Interviewer: The target is small ribosomal subunit protein uS17 from Campylobacter hominis, with this sequence: MAFKREIHGLVVKKAGDKTATILVERRVMHPRYRKFVKKFKKYLVHDEKNAVKIGDTISAVECRPLSAKKSFRLKAVLKAGVE

The starting minibinder is: GEPEEAERALRAALQFAKEKAEGDLEVYRDQAGELFEELLEEYPSPATRRMLRRLFPRVLQEVADEIEEENHHH

Structure prediction before any mutation:
Amino acid sequence: MAFKREIHGLVVKKAGDKTATILVERRVMHPRYRKFVKKFKKYLVHDEKNAVKIGDTISAVECRPLSAKKSFRLKAVLKAGVE
Amino acid sequence: GEPEEAERALRAALQFAKEKAEGDLEVYRDQAGELFEELLEEYPSPATRRMLRRLFPRVLQEVADEIEEENHHH
Repeated sequence: MAFKREIHGLVVKKAGDKTATILVERRVMHPRYRKFVKKFKKYLVHDEKNAVKIGDTISAVECRPLSAKKSFRLKAVLKAGVE
Repeated sequence: GEPEEAERALRAALQFAKEKAEGDLEVYRDQAGELFEELLEEYPSPATRRMLRRLFPRVLQEVADEIEEENHHH
């Protein structure tokens, strides 16, 4: 049994049919400067019904790889973007 | 088309940075820069990148002005 990751991110591109690119915030403590540095990682999310829009904040859950780079699927739209 | 999507993504990203910054302009600018670099990677077309580079300083300032106005409201 594999555990499944859930991620939350901002939709920044509709990368073709049923696929959205999201940016997920990562906080990295910079030990030298003693402050958090925010970085982003990109994920491809499967959106079977093409429900997400650019600007939405969504949750996605890890699934079996649907392609070489797509192993997350849409779980919910957490916050709708502005137009 | 791609330019319209890219502009929408840029505006959404900078509003996202504004929300995360909670009134702190330095945090906002740092996050906005990181998000902009990620958007440039997502939109590799040279024409779209030129448009994004032209737009970014304008939208960056527009949202910064919103933050300053909201800070003075309180």

Designer: All the structures and outcomes we discuss are computed predictions, not laboratory measurements.

Interviewer: The first candidate carries R8->W/E19->N in the binder. What do those mutations do?

Designer: Both sit in helix 1, where R8 rests against target I54 and E19 forms a salt bridge with target K79. Predicted binding is weaker than for the starting design, which remains our template. W8 lies against target V82 instead, N19 only grazes K79, and binder E42 loses its hydrogen bond to target T21. Either mutation could be responsible.

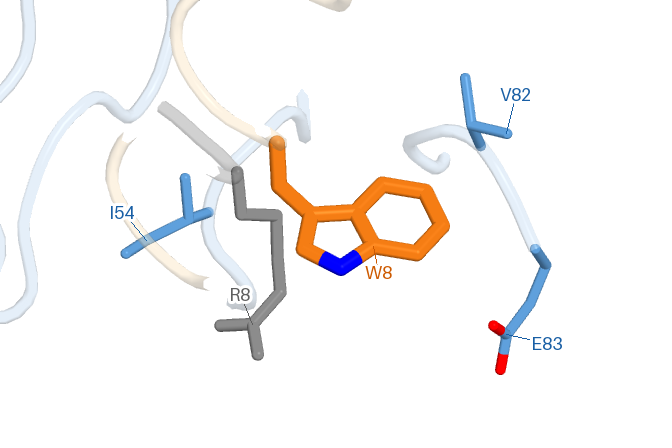
R8->W near target I54, V82 and E83, with the old side chain gray, the new one orange and target residues blue. Only one of the repeated predictions is pictured each time, with dashes for its possible hydrogen bonds; the text counts only contacts that most of the models share.

Interviewer: What about F16->I/E42->Q?

Designer: F16, in helix 1, packs against target L10 and F40. E42, in helix 2, hydrogen-bonds to target K13 and T21 and pairs with the charge of target K42. Together the mutations are predicted to destabilize the complex severely. No reliable binding pose emerges, so I cannot separate the cost of losing the ring from that of losing the charge.

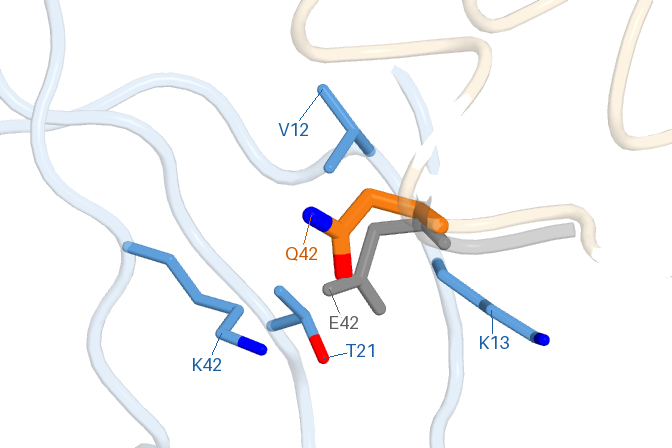
E42->Q with target V12, K13, T21 and K42.

Interviewer: How does Y43->L fare?

Designer: Y43 sits in a binder loop, hydrogen-bonding to the backbone of target V12 and leaning on target K13. Computed binding goes down sharply, and the binder cannot be placed with confidence. Leucine has neither the hydroxyl nor the flat ring, so it probably cannot anchor this loop.

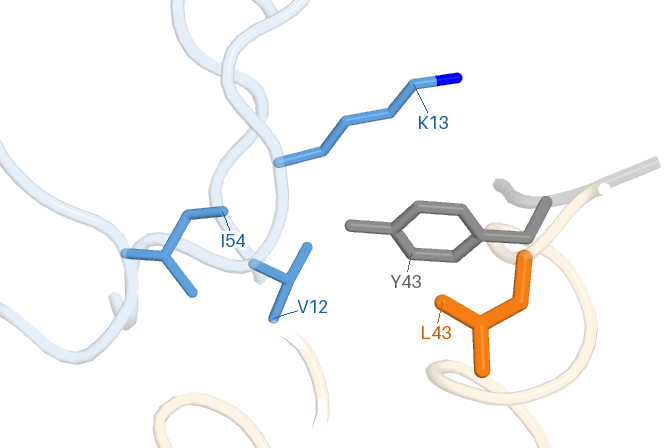
Y43->L with target V12, K13 and I54.

Interviewer: And L35->F?

Designer: L35, in helix 2, touches target F40. With phenylalanine there, predicted binding is much weaker. The pose is too uncertain to read contacts from, but a bulky, rigid ring may crowd F40 and keep the helix from settling.

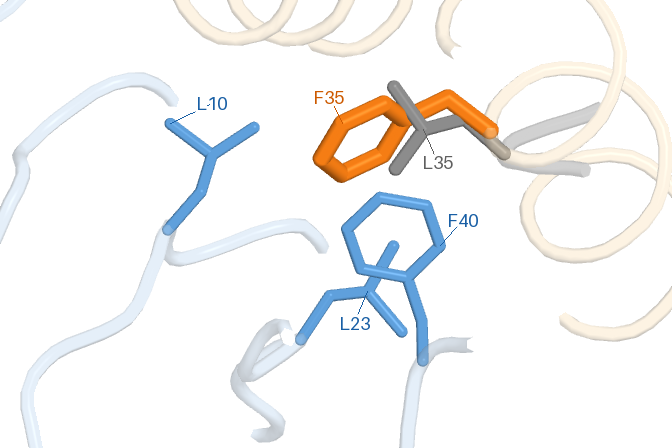
L35->F beside target L10, L23 and F40.

Interviewer: What happens with F16->L?

Designer: This replaces the ring that contacts target L10 and F40. Computed binding is essentially unchanged, and the template keeps F16. Leucine holds on to L10 but not F40, while binder A12 now meets L10 and binder E38 gains packing and a backbone hydrogen bond with target K42. Those additions may offset the lost contact.

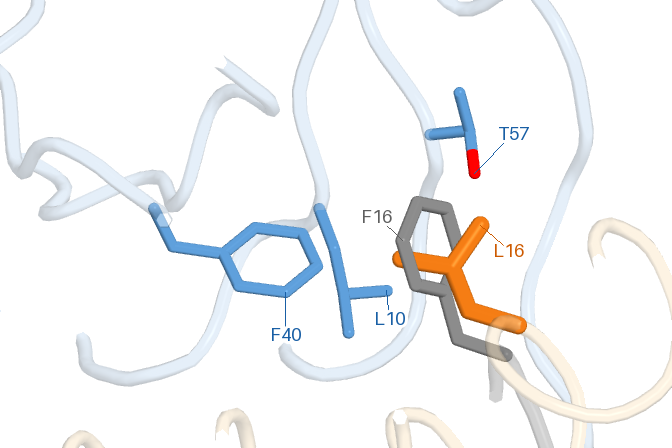
F16->L near target L10, F40 and T57.

Interviewer: What does Y43->W do?

Designer: It changes the loop tyrosine that meets target K13 and the backbone of target V12, and it is predicted to destabilize the complex. Tryptophan still lies against K13, but the hydrogen bond is gone. The penalty is smaller than with leucine, which suggests that an aromatic ring does part of the job.

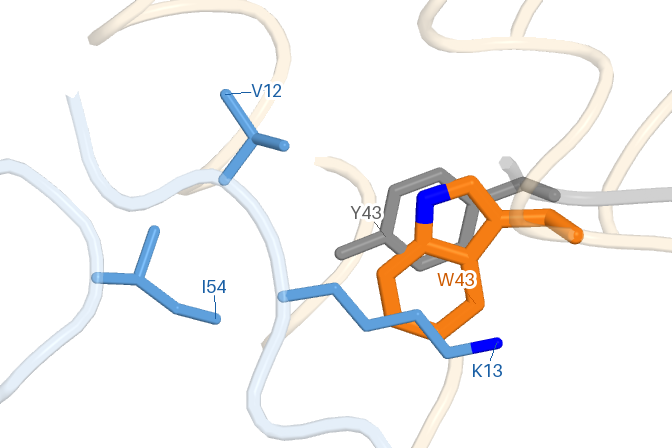
Y43->W with target V12, K13 and I54.

Interviewer: How about E38->D?

Designer: Binder E38, in helix 2, rests on target L23. Computed binding goes down, even though aspartate keeps that contact and adds packing and a backbone hydrogen bond with target K42. The contacts alone don't explain it. Possibly the shorter chain offers less nonpolar surface to L23.

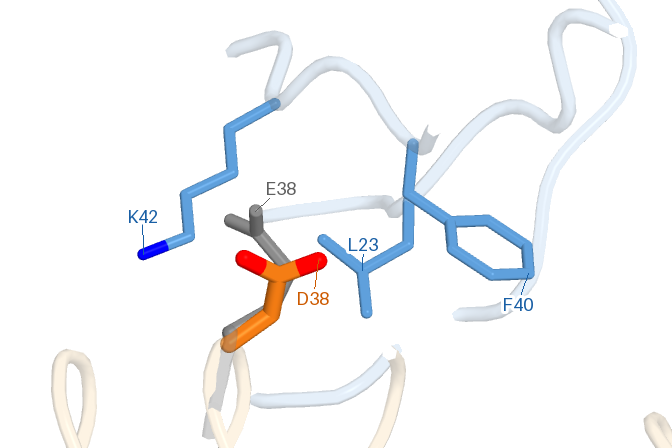
E38->D beside target L23, F40 and K42.

Interviewer: And the candidate with Y43->Q?

Designer: Glutamine replaces the ring on target K13 and the hydroxyl facing the backbone of target V12. Predicted binding is far weaker. Q43 makes no lasting contact with the target, and neighboring binder E42 loses both its hydrogen bond and its packing with target T21. Being able to hydrogen-bond seems insufficient without tyrosine's reach and rigidity.

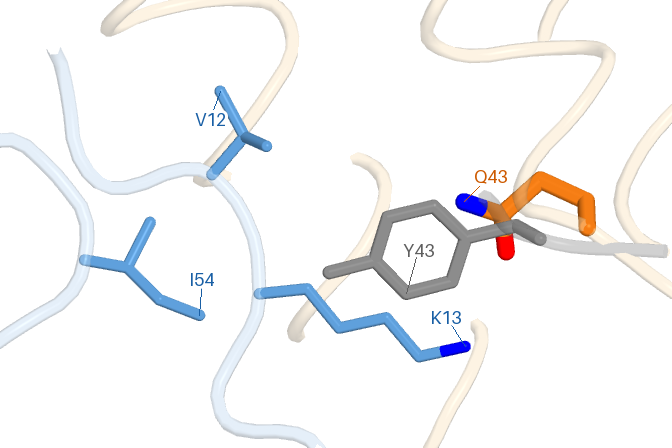
Y43->Q with target V12, K13 and I54.

Interviewer: What comes of E5->I?

Designer: E5, near the start of helix 1, touches target I54. The mutation is predicted to destabilize the complex. Isoleucine touches I54 too, so the contacts give no clear reason. Acidic residues often suit the first turn of a helix, and that benefit may be lost.

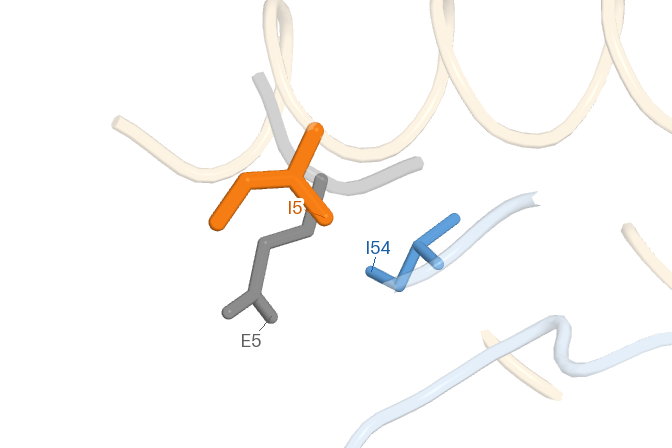
E5->I next to target I54.

Interviewer: How does E42->D compare with the template?

Designer: Binder E42 reaches target K13, T21 and K42. With aspartate, predicted binding is weaker. The salt bridge to K42 and the backbone hydrogen bond to K13 survive, but the contacts with T21 and the packing on K13 disappear. Binder L39 also leaves target V12, although binder E38 gains contact with K42. I infer that length matters here even when the charge is preserved.

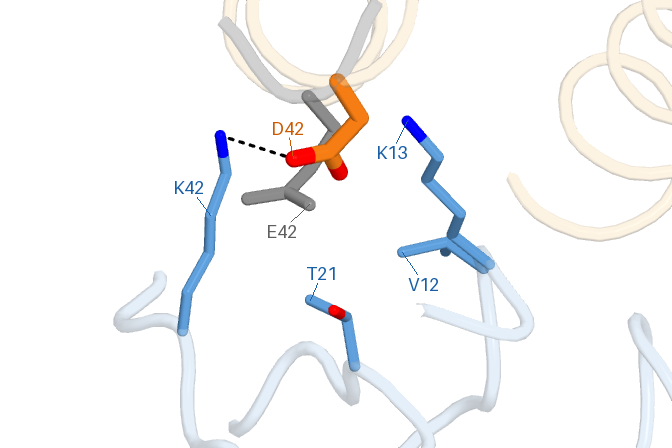
E42->D with target V12, K13, T21 and K42.

Interviewer: What about R8->W on its own?

Designer: R8 lies against target I54, and computed binding goes down when it alone is replaced. Tryptophan packs against target I54 and V82 and hydrogen-bonds to the I54 backbone, while binder E38 picks up target K42. However, binder E42 loses its hydrogen bond to target T21, as it does in the double mutant. The local gains may come at the price of a poorer fit elsewhere.

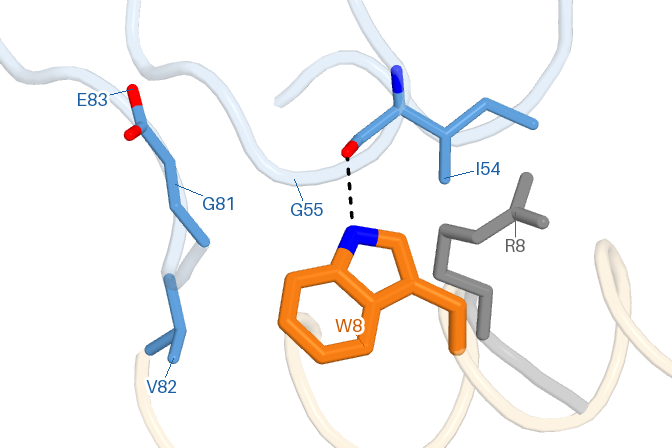
R8->W among target I54, G55, G81, V82 and E83.

Interviewer: What does L35->A do?

Designer: It trims the leucine facing target F40 to a methyl group. Predicted binding is stronger, and this candidate becomes the template. A35 still touches F40. Binder A12 now meets target L10, binder F16 reaches target G9, and binder E34 hydrogen-bonds to the F40 backbone. Taken with the phenylalanine result, this suggests that a small residue lets both helices settle against the target's strands.

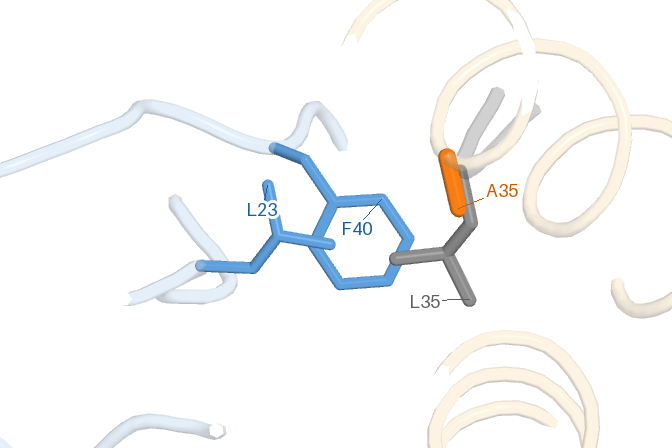
L35->A beside target L23 and F40.

Interviewer: On that template, how does Q31->W fare?

Designer: Q31, in helix 2, rests against target K38 and F40 here. The mutation is predicted to destabilize the complex, so it is not kept. Tryptophan retains those contacts and adds a hydrogen bond to the K38 backbone, and binder K20 gains a salt bridge with target E25. These gains don't account for the outcome, though the large ring may be awkward to accommodate.

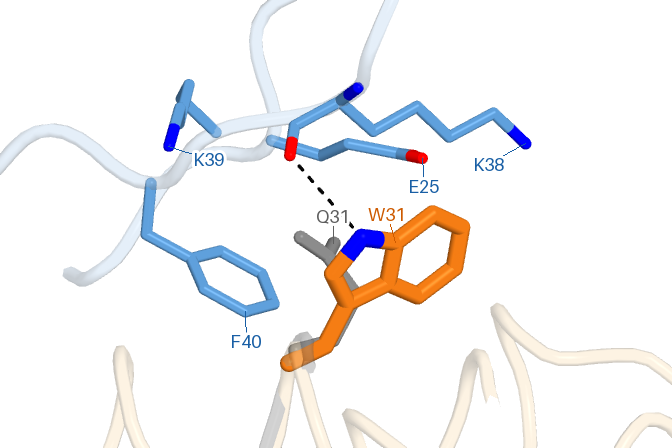
Q31->W near target E25, K38, K39 and F40.

Interviewer: And E38->L?

Designer: In the current template, binder E38 touches target L23 and K42, with a salt bridge and a backbone hydrogen bond to the lysine. Computed binding goes up, and L38 joins A35 in the template. Leucine keeps the packing and the backbone bond and also reaches target F40, as does binder A17. Covering the hydrophobic patch of L23 and F40 apparently outweighs losing this salt bridge and the one between binder E34 and target K39.

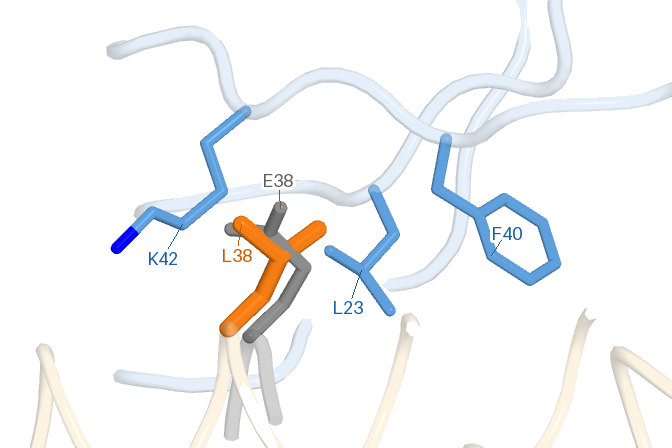
E38->L beside target L23, F40 and K42.

Interviewer: What happens with L38->K?

Designer: That leucine spans target L23, F40 and K42. Predicted binding is weaker with lysine, so leucine stays. Lysine preserves the contacts with L23 and K42, but neither it nor binder A17 touches F40. That fits a preference for a nonpolar side chain, and a positive charge beside target K42 may add to the cost.

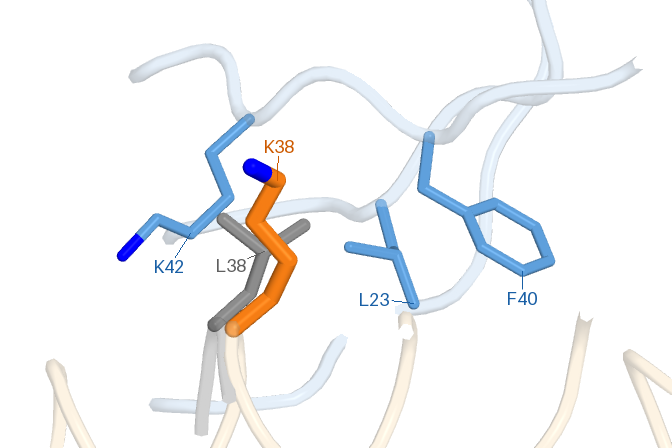
L38->K beside target L23, F40 and K42.

Interviewer: How about A12->L?

Designer: A12, in helix 1, sits against target L10. Computed binding goes down. Leucine contacts target I54 and G55 instead, while binder R8 loses I54, binder A9 loses target V12, and binder Y43 loses its hydrogen bond to the V12 backbone. The extra bulk probably wedges this part of the interface apart.

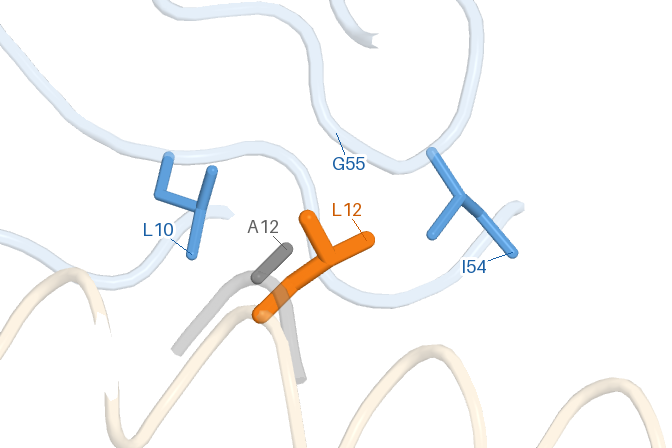
A12->L near target L10, I54 and G55.

Interviewer: What does the pair L38->W/E41->W do?

Designer: Both are in helix 2, where L38 covers target L23, F40 and K42, and E41 forms a salt bridge with K42. The pair is predicted to destabilize the complex greatly. W38 keeps L23 and K42 but misses F40, and W41 finds no consistent partner. Binder F16 and A17 lose L23 and F40 respectively, and binder E42 loses its hydrogen bond to target T21. Crowding and the missing salt bridge could both contribute, but their effects cannot be separated.

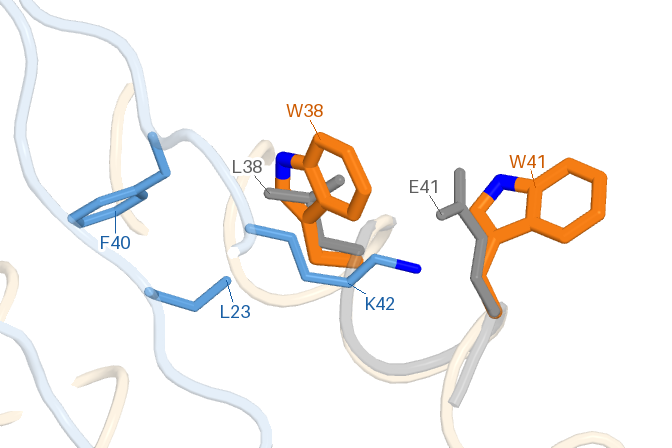
L38->W/E41->W with target L23, F40 and K42.

Interviewer: And E5->D/Q31->L?

Designer: Binder E5 touches target I54, and binder Q31 touches target K38 and F40. This pair is predicted to stabilize the complex, and both mutations enter the template. D5 stays on I54, while L31 keeps glutamine's partners and adds target K39. Leucine may suit the F40 ring and the hydrocarbon stems of the lysines, and aspartate may suit the start of the helix. Neither mutation appears alone, so neither can take the credit.

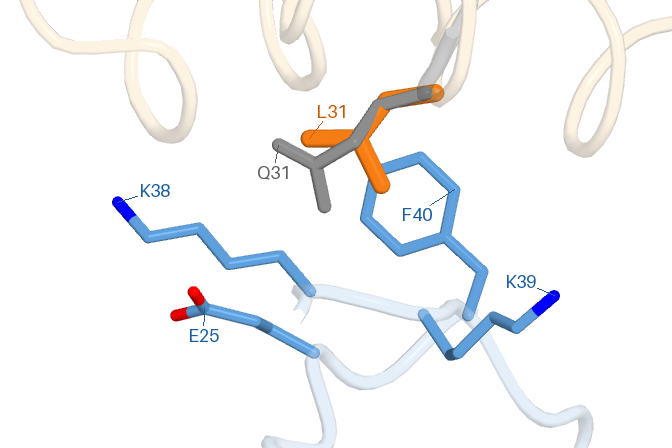
Q31->L near target E25, K38, K39 and F40.

Interviewer: What is the effect of E34->Q?

Designer: E34, in helix 2, packs against target K39 and F40 and hydrogen-bonds to the F40 backbone. Predicted binding is about the same, so the template retains E34. Glutamine hydrogen-bonds to the backbones of target K38 and F40 and still touches K39, while binder K20 gains contact with F40. The negative charge appears dispensable when an amide can bond to the same strand.

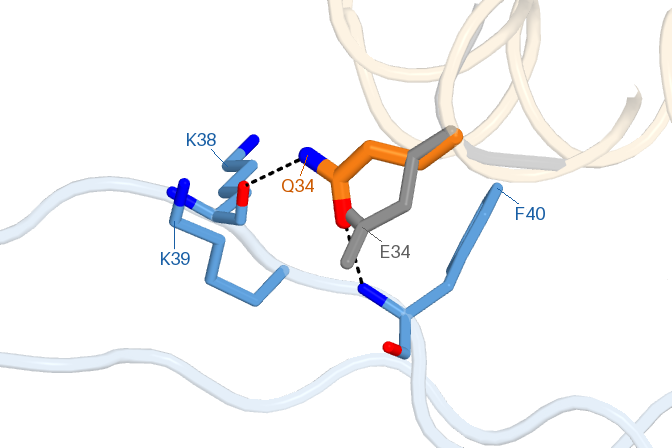
E34->Q with target K38, K39 and F40.

Interviewer: Which candidate ranks highest overall?

Designer: The one carrying E5->D/Q31->L/L35->A/E38->L. Its predicted binding is much stronger than the starting design's, and its interface is modelled with confidence. Its sequence is: GEPEDAERALRAALQFAKEKAEGDLEVYRDLAGEAFELLLEEYPSPATRRMLRRLFPRVLQEVADEIEEENHHH

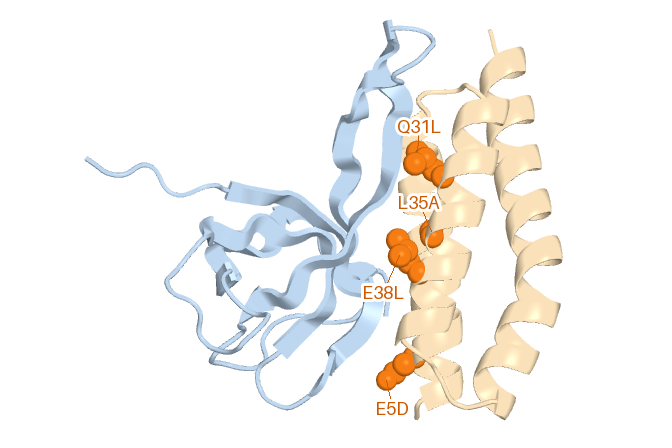
The final complex, with the target pale blue, the binder pale orange and the side chains that differ from the start as orange spheres.

Interviewer: So what does this target want from a binder?

Designer: The predictions favor close, nonpolar coverage of the strand surface formed by target L10, L23 and F40. On the binder, that means leucine at 38 and phenylalanine at 16, where leucine does about as well. Leucine at 31 also fits, though its support comes only in combination with aspartate at 5. Binder positions 12 and 35 do best as alanine, probably because the helices need to sit close to the target.

They also favor precisely placed polar groups beside that patch. Binder Y43 offers a ring to target K13 and a hydrogen bond to the backbone of target V12, and none of its replacements matches it. Binder E42 has the length to reach target T21 while pairing with target K42. Binder E41 pairs with that lysine too, though its own contribution is not isolated, and position 34 accepts glutamate or glutamine.

The predictions argue against bulk at binder positions 12 and 35, tryptophan at 8 or 31, isoleucine at 5, a charged residue at 38 and a shorter side chain at 42. Added contacts at one position can accompany weaker predicted binding, so the favored side chains are those that suit their own site and let the rest of the interface stay seated.